Client: The target is an ATP synthase F1 delta/epsilon subunit N-terminal domain-containing protein from unclassified Candidatus Omnitrophota: MAEYRPTFKIAIMTPEALLYQNEVESVFITGDLGEYELMPYHYPVLGILAQGNIIINWREVVPVKFGILKFFANDCIILVEELERIRAKKEKKEVDIVIDEDSKV

My starting design is a 72-residue minibinder: SPEELEEKQAELFADLVKFDPDGPLPTWDELFSAARELVRKSREEGKSLSPDTQLVLVRNPDGSFRFELADQ

Here is the predicted structure of the unmutated complex.
């Protein structure tokens, strides 16, 4: 049995695919519209992500061009219309080269 | 999985429509069109869309959807 650190569920999806699903300790949202952190037992949130990042467990970064986030009852659902350069949901090594805009390479 | 995807989408879509819970749910295109419009308006007017801003989804008379700020 793992240590008892509280977690909440997260799912990130497009119309075609469930891109990520896990139990996490923290999701930090950054972007043009503001910054905030979701933790277990956070109050309900309906938010919009524009040109920002989803930072999972203070470590994994998922860049998002546009998305809608709902947090309720320890369950977080993020709908993304478009991810930065990973529409085909590439392997993790491709994610490491994601560019927050159509930059230099 | 396709089943998990459909379940998660249904959960979110069902909770979004405040004023007409028995009416048709928005499509992905309708939902994101409403979200983009709200963001565009907010940036033009200088309004904030922070987490402290309560959002509601409202159905227009023509069947489309829009987001509104529930508590200004």
């Amino acid at each position: 049995m793992a240590e008892y650190r509280p977690t909440f569920k997260i799912a990130i999806m497009t119309p075609e695919a469930l891109l990520y699903q896990n139990e996490v300790e923290s999701v930090f949202i950054t972007g043009d519209l503001g910054e905030y952190e979701l933790m277990p037992y956070h109050y309900p949130v309906l938010g919009i992500l524009a040109q920002g990042n989803i930072i999972i467990n203070w470590r994994e970064v998922v860049p998002v061009k546009f998305g809608i986030l709902k947090f309720f009852a320890n369950d977080c659902i993020i709908l993304v219309e478009e991810l930065e350069r990973i529409r085909a949901k590439k392997e993790k090594k491709e994610v490491d080269i994601v560019i927050d805009e159509d930059s230099k390479v | 999985s396709p089943e998990e995807l459909e379940e998660k989408q249904a959960e979110l879509f069902a909770d979004l429509v405040k004023f007409d819970p028995d009416g048709p749910l928005p499509t992905w295109d309708e939902l994101f069109s409403a979200a983009r419009e709200l963001v565009r308006k907010s940036r033009e007017e200088g309004k904030s869309l922070s987490p402290d801003t309560q959002l509601v989804l409202v159905r227009n008379p023509d069947g489309s959807f829009r987001f509104e700020l529930a508590d200004q």

How does it sit?

Consultant: All structures and binding outcomes here are computed, and none is measured. The binder's first helix lays Leu5 and Lys8 against target Met13, and Leu12 against target Lys70, Ile77 and Leu79. From its second helix, Trp28, Leu31, Phe32 and Ala35 cover a hydrophobic surface that includes target Phe66, Ile68 and Leu79. Binder Arg36 and Arg43 form salt bridges with target Glu81 and Asp32, respectively. A loop then leads into the binder's first strand, where Leu55 meets target Leu46 and Ile48.

Client: What happens with F32L and R43E in the binder's second helix?

Consultant: This mutant is expected to be a weaker binder. It has no reliable pose, so I can only infer why. Leucine probably covers less of target Phe66, Ile68 and Leu79 than the ring does, and glutamate would face target Asp32 with a like charge.

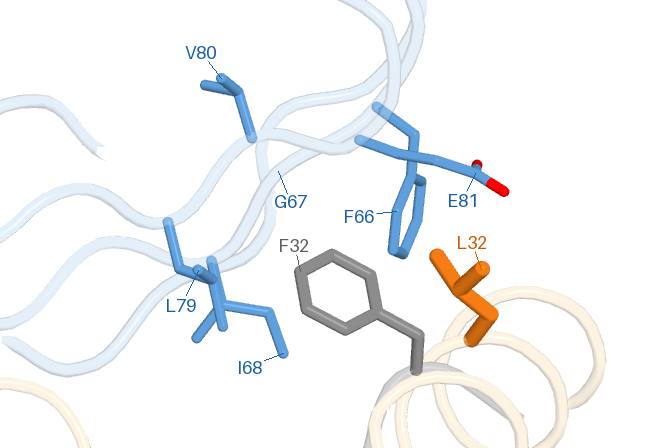
F32L, with the old side chain gray, the new one orange, and target residues including Phe66, Ile68 and Leu79 blue. Only one of the repeated predictions is pictured each time, with dashes for its possible hydrogen bonds; the description keeps to bonds found in a majority of the models.

Client: And K8V with R36L?

Consultant: The pair is expected to reduce affinity, and again the placement is uncertain. Valine shortens the side chain lying on target Ala11 and Met13, while leucine cannot keep the salt bridge to target Glu81. Neither swap can be blamed alone.

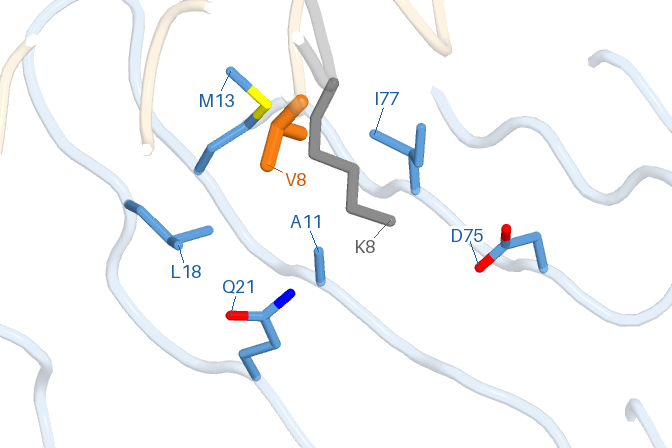
K8V near target Ala11, Met13 and Ile77.

Client: What about L31K, S50N and D52V?

Consultant: That is expected to be a much weaker binder, with no dependable pose. Lysine would put a charge against hydrophobic target Ile68, and valine lacks the carboxylate of binder Asp52, which hydrogen-bonds to target Tyr43. Binder Ser50 only grazes target Leu33 to begin with.

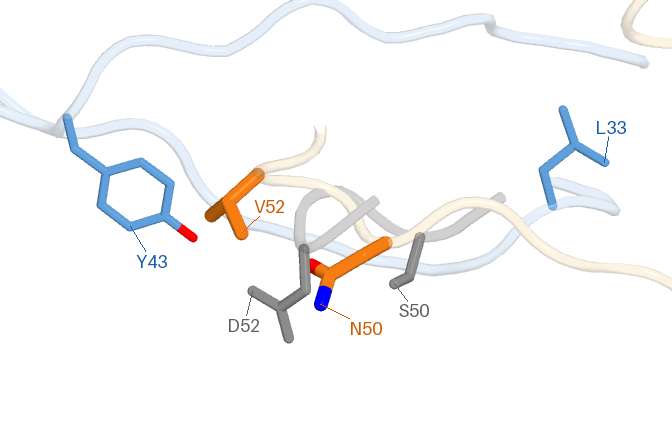
D52V and S50N laid onto the earlier design's pose, beside target Leu33 and Tyr43.

Client: How do E4D, L38V and L55K fare?

Consultant: Predicted affinity is about unchanged. Binder Lys55 trades packing on target Leu46 for a backbone hydrogen bond to it and a salt bridge to target Asp32. Binder Asp4 loosens contact with target Leu18, and position 38 stays marginal. Gains and losses may cancel.

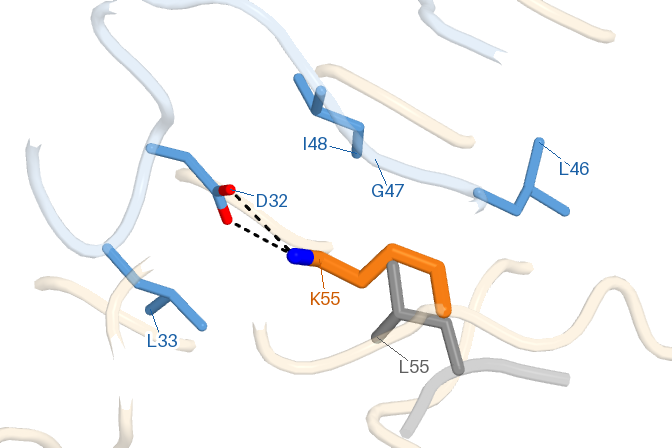
L55K with target Asp32, Leu46 and Ile48.

Client: And S1Y, F13I and L55I?

Consultant: These are expected to leave affinity much as it is, so the starting design remains the parent. Binder Ile55 keeps the strand's packing and adds a backbone hydrogen bond to target Leu46, but binder position 13 loses target Leu79. The new tyrosine finds no lasting partner.

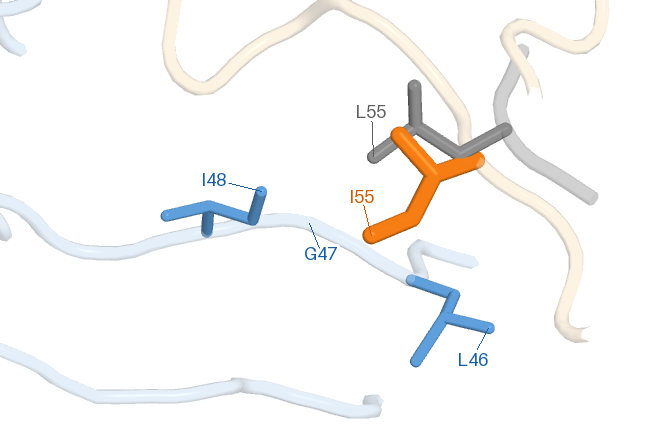
L55I against target Leu46, Gly47 and Ile48.

Client: What do L16Q and L55V do?

Consultant: They are expected to enhance affinity, and this mutant becomes the parent. Binder Gln16 reaches target Lys70 as well as Leu46. Binder Val55, whose branched shape suits a strand, keeps its packing and bonds to target Leu46 through the backbone. Lysine and isoleucine make that bond in mutants with no net gain, so it cannot be the whole explanation.

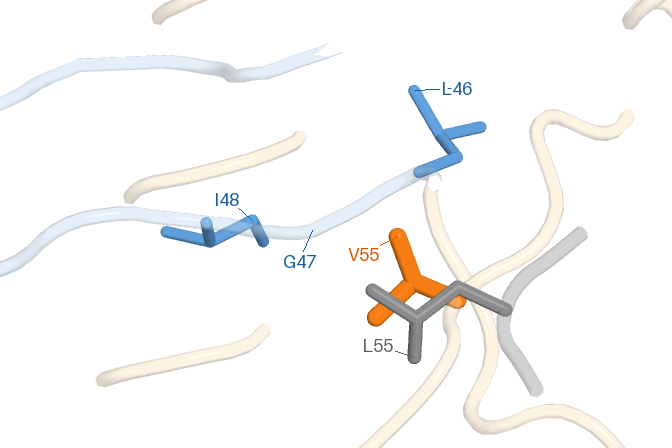
L55V beside target Leu46, Gly47 and Ile48.

Client: Suppose that parent takes E11R, L12F and D29K?

Consultant: The result is expected to be a stronger binder, and all three carry forward. Binder Arg11 forms a salt bridge with target Asp75 and lies on Ile77, where glutamate has no steady contact. Binder Phe12 spreads across target Ile68, Lys70, Ile77 and Leu79. Binder Lys29 touches nothing consistently. Better charge matching and fuller packing plausibly both contribute.

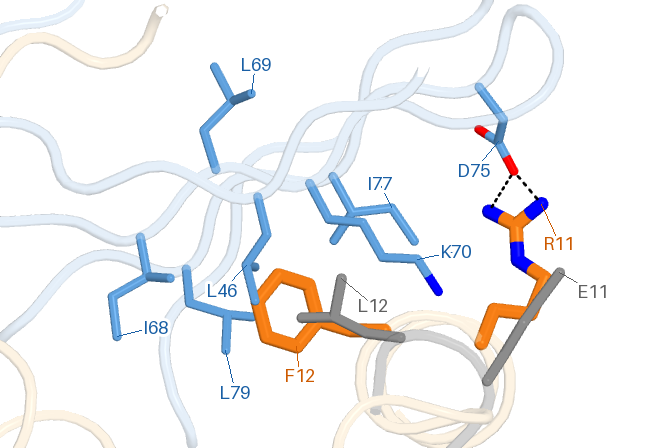
L12F and E11R among target Ile68, Lys70, Asp75, Ile77 and Leu79.

Client: How about K8R, L49F and Q54L?

Consultant: These swaps are expected to reduce affinity. Binder Arg8 keeps a hydrogen bond to target Gln21 but leaves Ala11 and Leu18, and the salt bridge to target Asp75 disappears. Binder Phe49 and Leu54 gain packing on target Ile48 and Val45, which apparently does not compensate, and a hydrogen bond to the backbone of target Pro44 goes too.

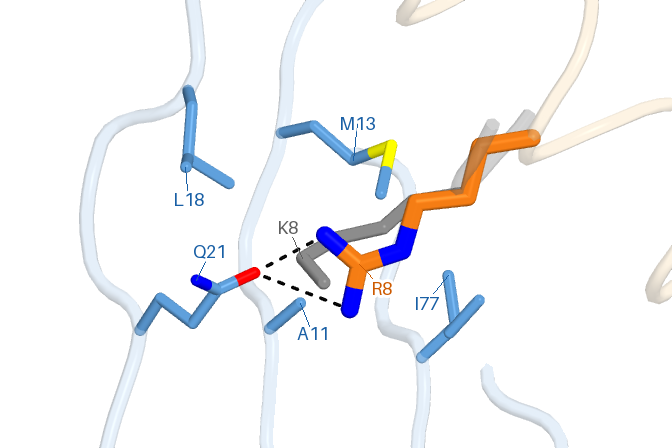
K8R near target Ala11, Met13, Leu18 and Gln21.

Client: And K8V, A14K and S48P?

Consultant: This set is expected to enhance affinity and gives the next parent. Binder Val8 gives up the bond to target Gln21 and sits on Met13 and Ile77, a reasonable hydrophobic match. Binder Lys14 and Pro48 preserve the existing contacts with target Lys70 and Leu33. Since valine is acceptable here, suspicion for the earlier loss shifts toward R36L, though the backgrounds differ.

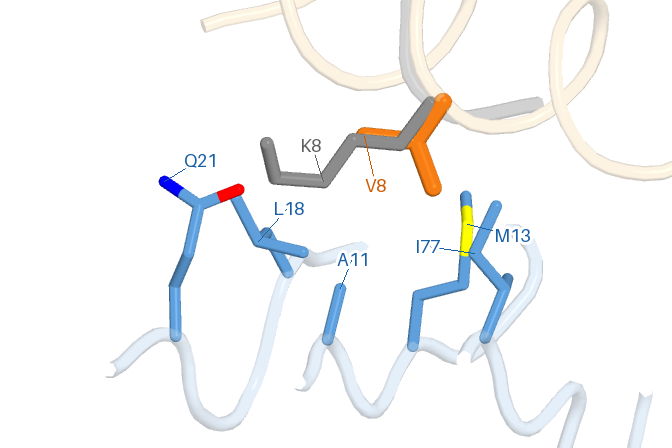
K8V with target Met13, Gln21 and Ile77.

Client: What follows from R11G and P48E?

Consultant: The mutant is expected to be a weaker binder. Glycine keeps the backbone bond to target Lys70 but has no side chain for Asp75 or Ile77, and it may loosen the helix. Binder Glu48 still rests on target Leu33, so the visible loss is at position 11.

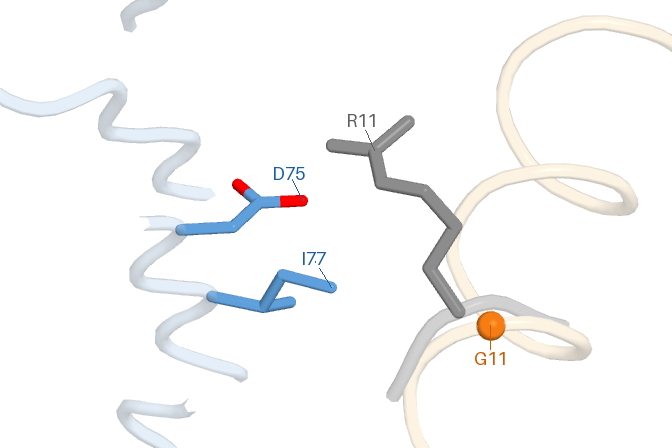
R11G opposite target Asp75 and Ile77.

Client: And V8A with D52G?

Consultant: Together they are expected to reduce affinity. Binder Ala8 reaches target Met13 but no longer Ile77, and binder Gly52 only brushes target Tyr36. Thinner packing is a plausible cause, despite new contacts elsewhere.

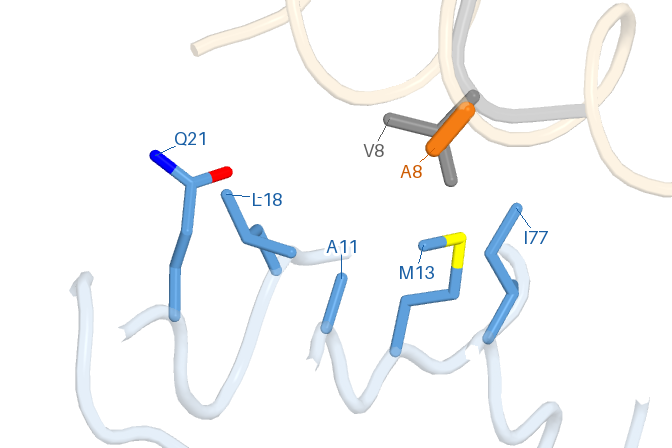
V8A near target Met13 and Ile77.

Client: What about E4A and R36K?

Consultant: No real change in affinity is expected, and the parent stays. Binder Lys36 holds on to target Phe66 and Glu81, losing the salt bridge to Glu82, while binder Ala4 hardly reaches target Leu18. Those lost contacts seem dispensable.

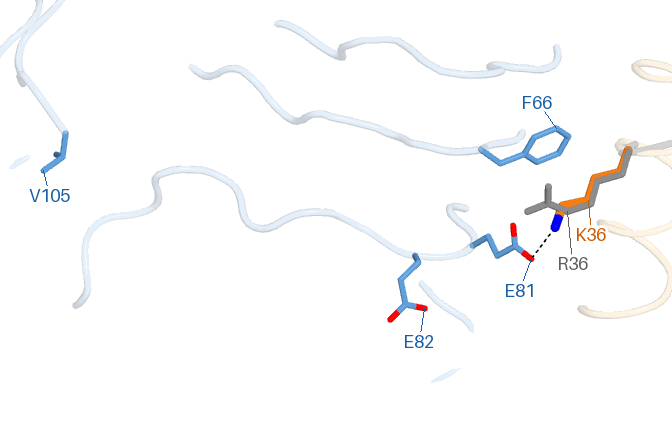
R36K with target Phe66, Glu81 and Glu82.

Client: How do L31G, P51T and V55I come out?

Consultant: They are expected to reduce affinity sharply. Glycine nearly abandons target Ile68 and may destabilize the second helix. Binder Thr51 exchanges target Tyr36 for Glu35, and its loop neighbors let go of target Leu33. Binder Ile55 retains the strand contacts, making it a less likely cause.

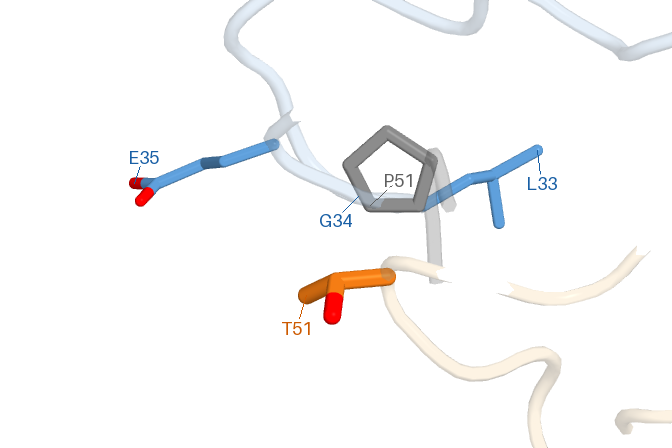
P51T by target Leu33, Gly34 and Glu35, with the old binder laid onto the new pose.

Client: And K14Q with Q54L?

Consultant: This one is expected to be a weaker binder. Binder Gln14 keeps the backbone bond to target Lys70, and binder Leu54 actually adds packing on target Val45. The contacts do not explain the loss.

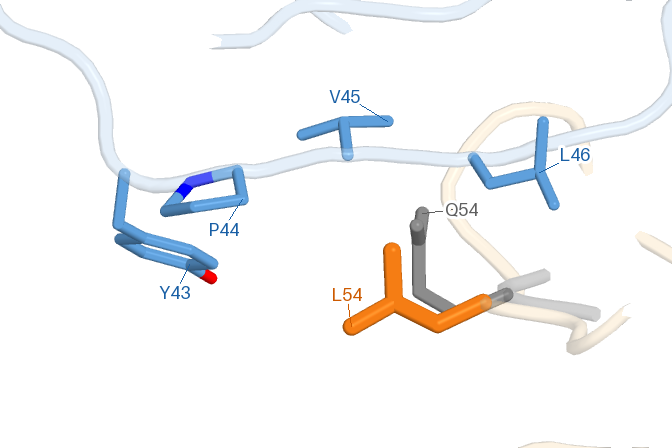
Q54L beside target Tyr43, Pro44, Val45 and Leu46.

Client: What about Q16L with D52G?

Consultant: The combination is expected to enhance affinity, and it becomes the parent. Binder position 16 returns to leucine, moving from target Lys70 to hydrophobic Leu46. Binder Gly52 again has little contact with target Tyr36, while binder Gln9 gains a hydrogen bond to the backbone of target Pro15. D52G also occurs in a losing mutant, and L16Q in a winning one, so context probably matters for both positions.

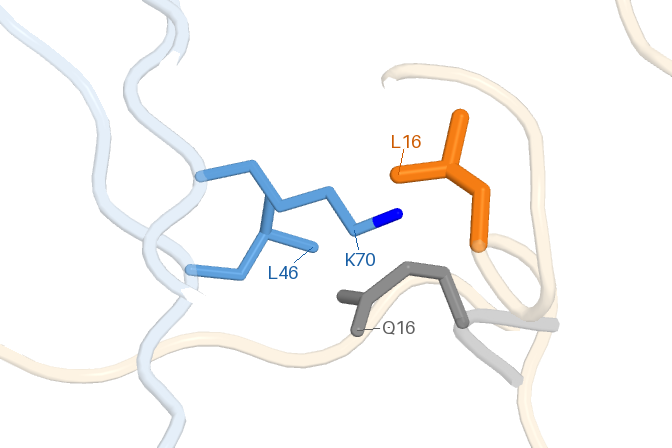
Q16L near target Leu46 and Lys70.

Client: What do P51S and F67K do?

Consultant: That mutant is expected to be a far weaker binder. Binder Pro51 nestles against target Ile29, Thr30 and the Leu33 to Glu35 stretch, while binder Phe67, on the second strand, covers target Leu46, Ile48 and Ile68. Neither polar replacement holds any steady contact, so both patches are lost together.

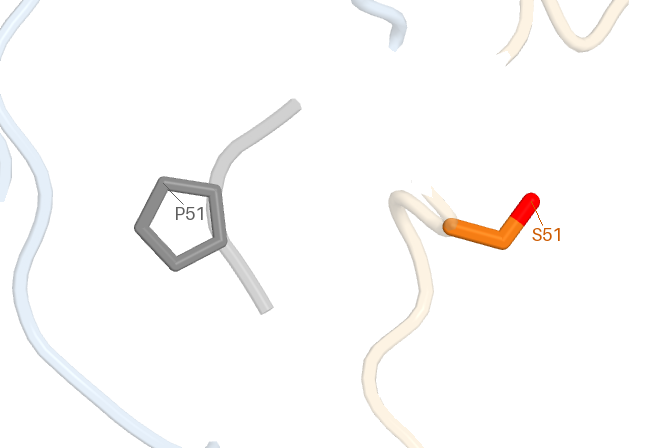
P51S, with the old binder laid onto the new pose and no target residue near enough to draw.

Client: And F12L, A35V and Q54E?

Consultant: These are expected to reduce affinity. Binder Leu12 lacks the ring's reach to target Met13 and Ile68. Binder Val35 and Phe32 also lose target Ile68, perhaps because valine crowds a closely packed helix. An extra hydrogen bond from binder Glu54 to target Tyr36 apparently cannot offset this.

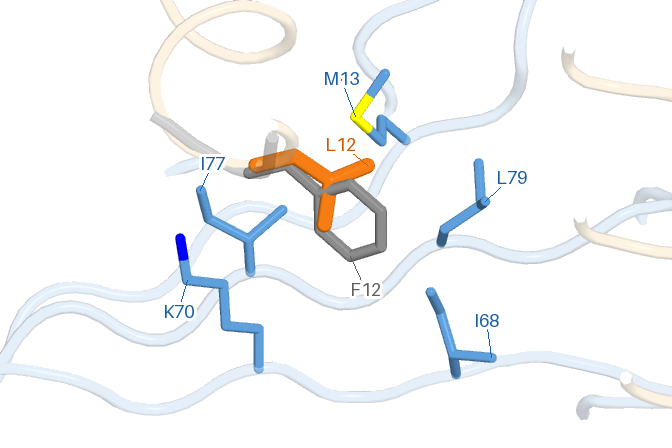
F12L among target Met13, Ile68, Lys70, Ile77 and Leu79.

Client: How about F32S, A35P and P51V?

Consultant: They are expected to reduce affinity greatly. Binder Ser32 touches only target Pro15, giving up the ring's broad hydrophobic footprint, and Pro35 probably distorts the binder's helix. Binder Val51 keeps target Ile29 and gains Tyr36, but loses the rest of proline's patch.

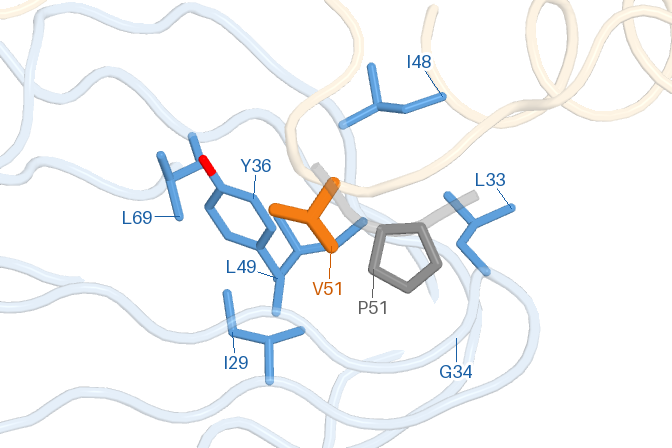
P51V near target Ile29, Leu33, Gly34 and Tyr36.

Client: And F13H, P48H and Q54M?

Consultant: This is expected to be a much weaker binder. Binder His48 leaves target Leu33, and binder Met54 keeps its packing but loses the hydrogen bond to target Tyr43. Binder Phe13 scarcely meets the target, so any cost of histidine there may lie within the binder's own fold.

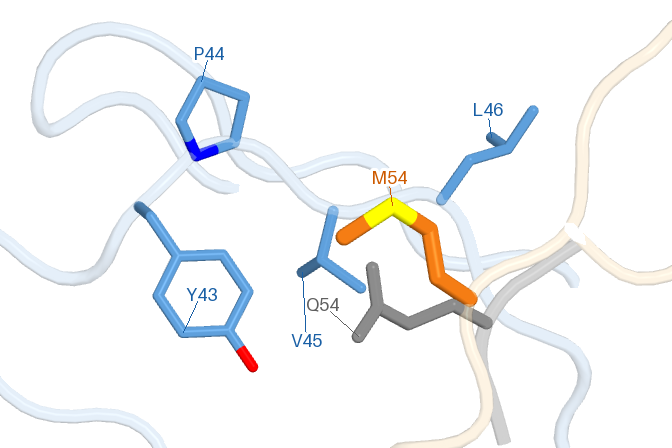
Q54M beside target Tyr43 and Val45.

Client: Which design is best overall?

Consultant: The parent formed by Q16L and D52G, which is expected to be a far stronger binder than the start and has a confidently modelled interface. Its net swaps are K8V, E11R, L12F, A14K, D29K, S48P, D52G and L55V, giving: SPEELEEVQARFFKDLVKFDPDGPLPTWKELFSAARELVRKSREEGKPLSPGTQVVLVRNPDGSFRFELADQ

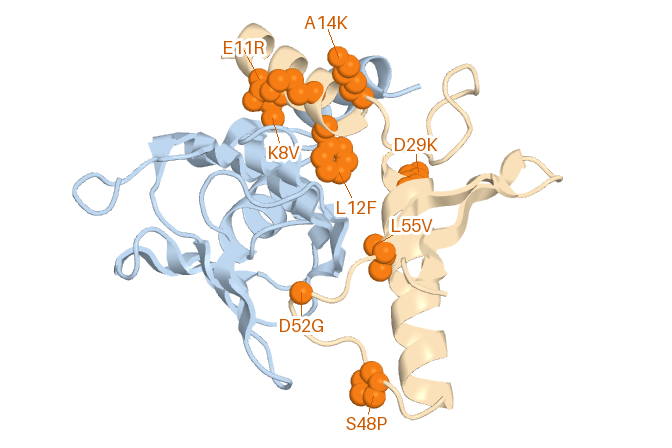
The whole final complex, with the target pale blue, the binder pale orange and side chains that differ from the start as orange spheres.

Client: So what does this target want from a binder?

Consultant: The predictions favor broad hydrophobic cover of target Met13, Leu46, Ile48, Phe66, Ile68, Ile77 and Leu79. On the binder, that means aromatic rings at 12, 32 and 67, supported by Trp28, aliphatic side chains at 8 and 31, and a small residue at 35. At the rim they favor positive charges: binder Arg11 for target Asp75, and arginine or lysine at binder position 36 for target Glu81. They also favor binder Pro48 and Pro51 around target Leu33, binder Gln54 hydrogen-bonding to target Tyr43, and a strand residue such as binder Val55 pairing with target Leu46.

They disfavor shrinking those rings, putting charges on the hydrophobic center, adding glycine or proline within the helices, and making binder position 54 hydrophobic. Because the swaps come in groups, each single-position preference remains an inference.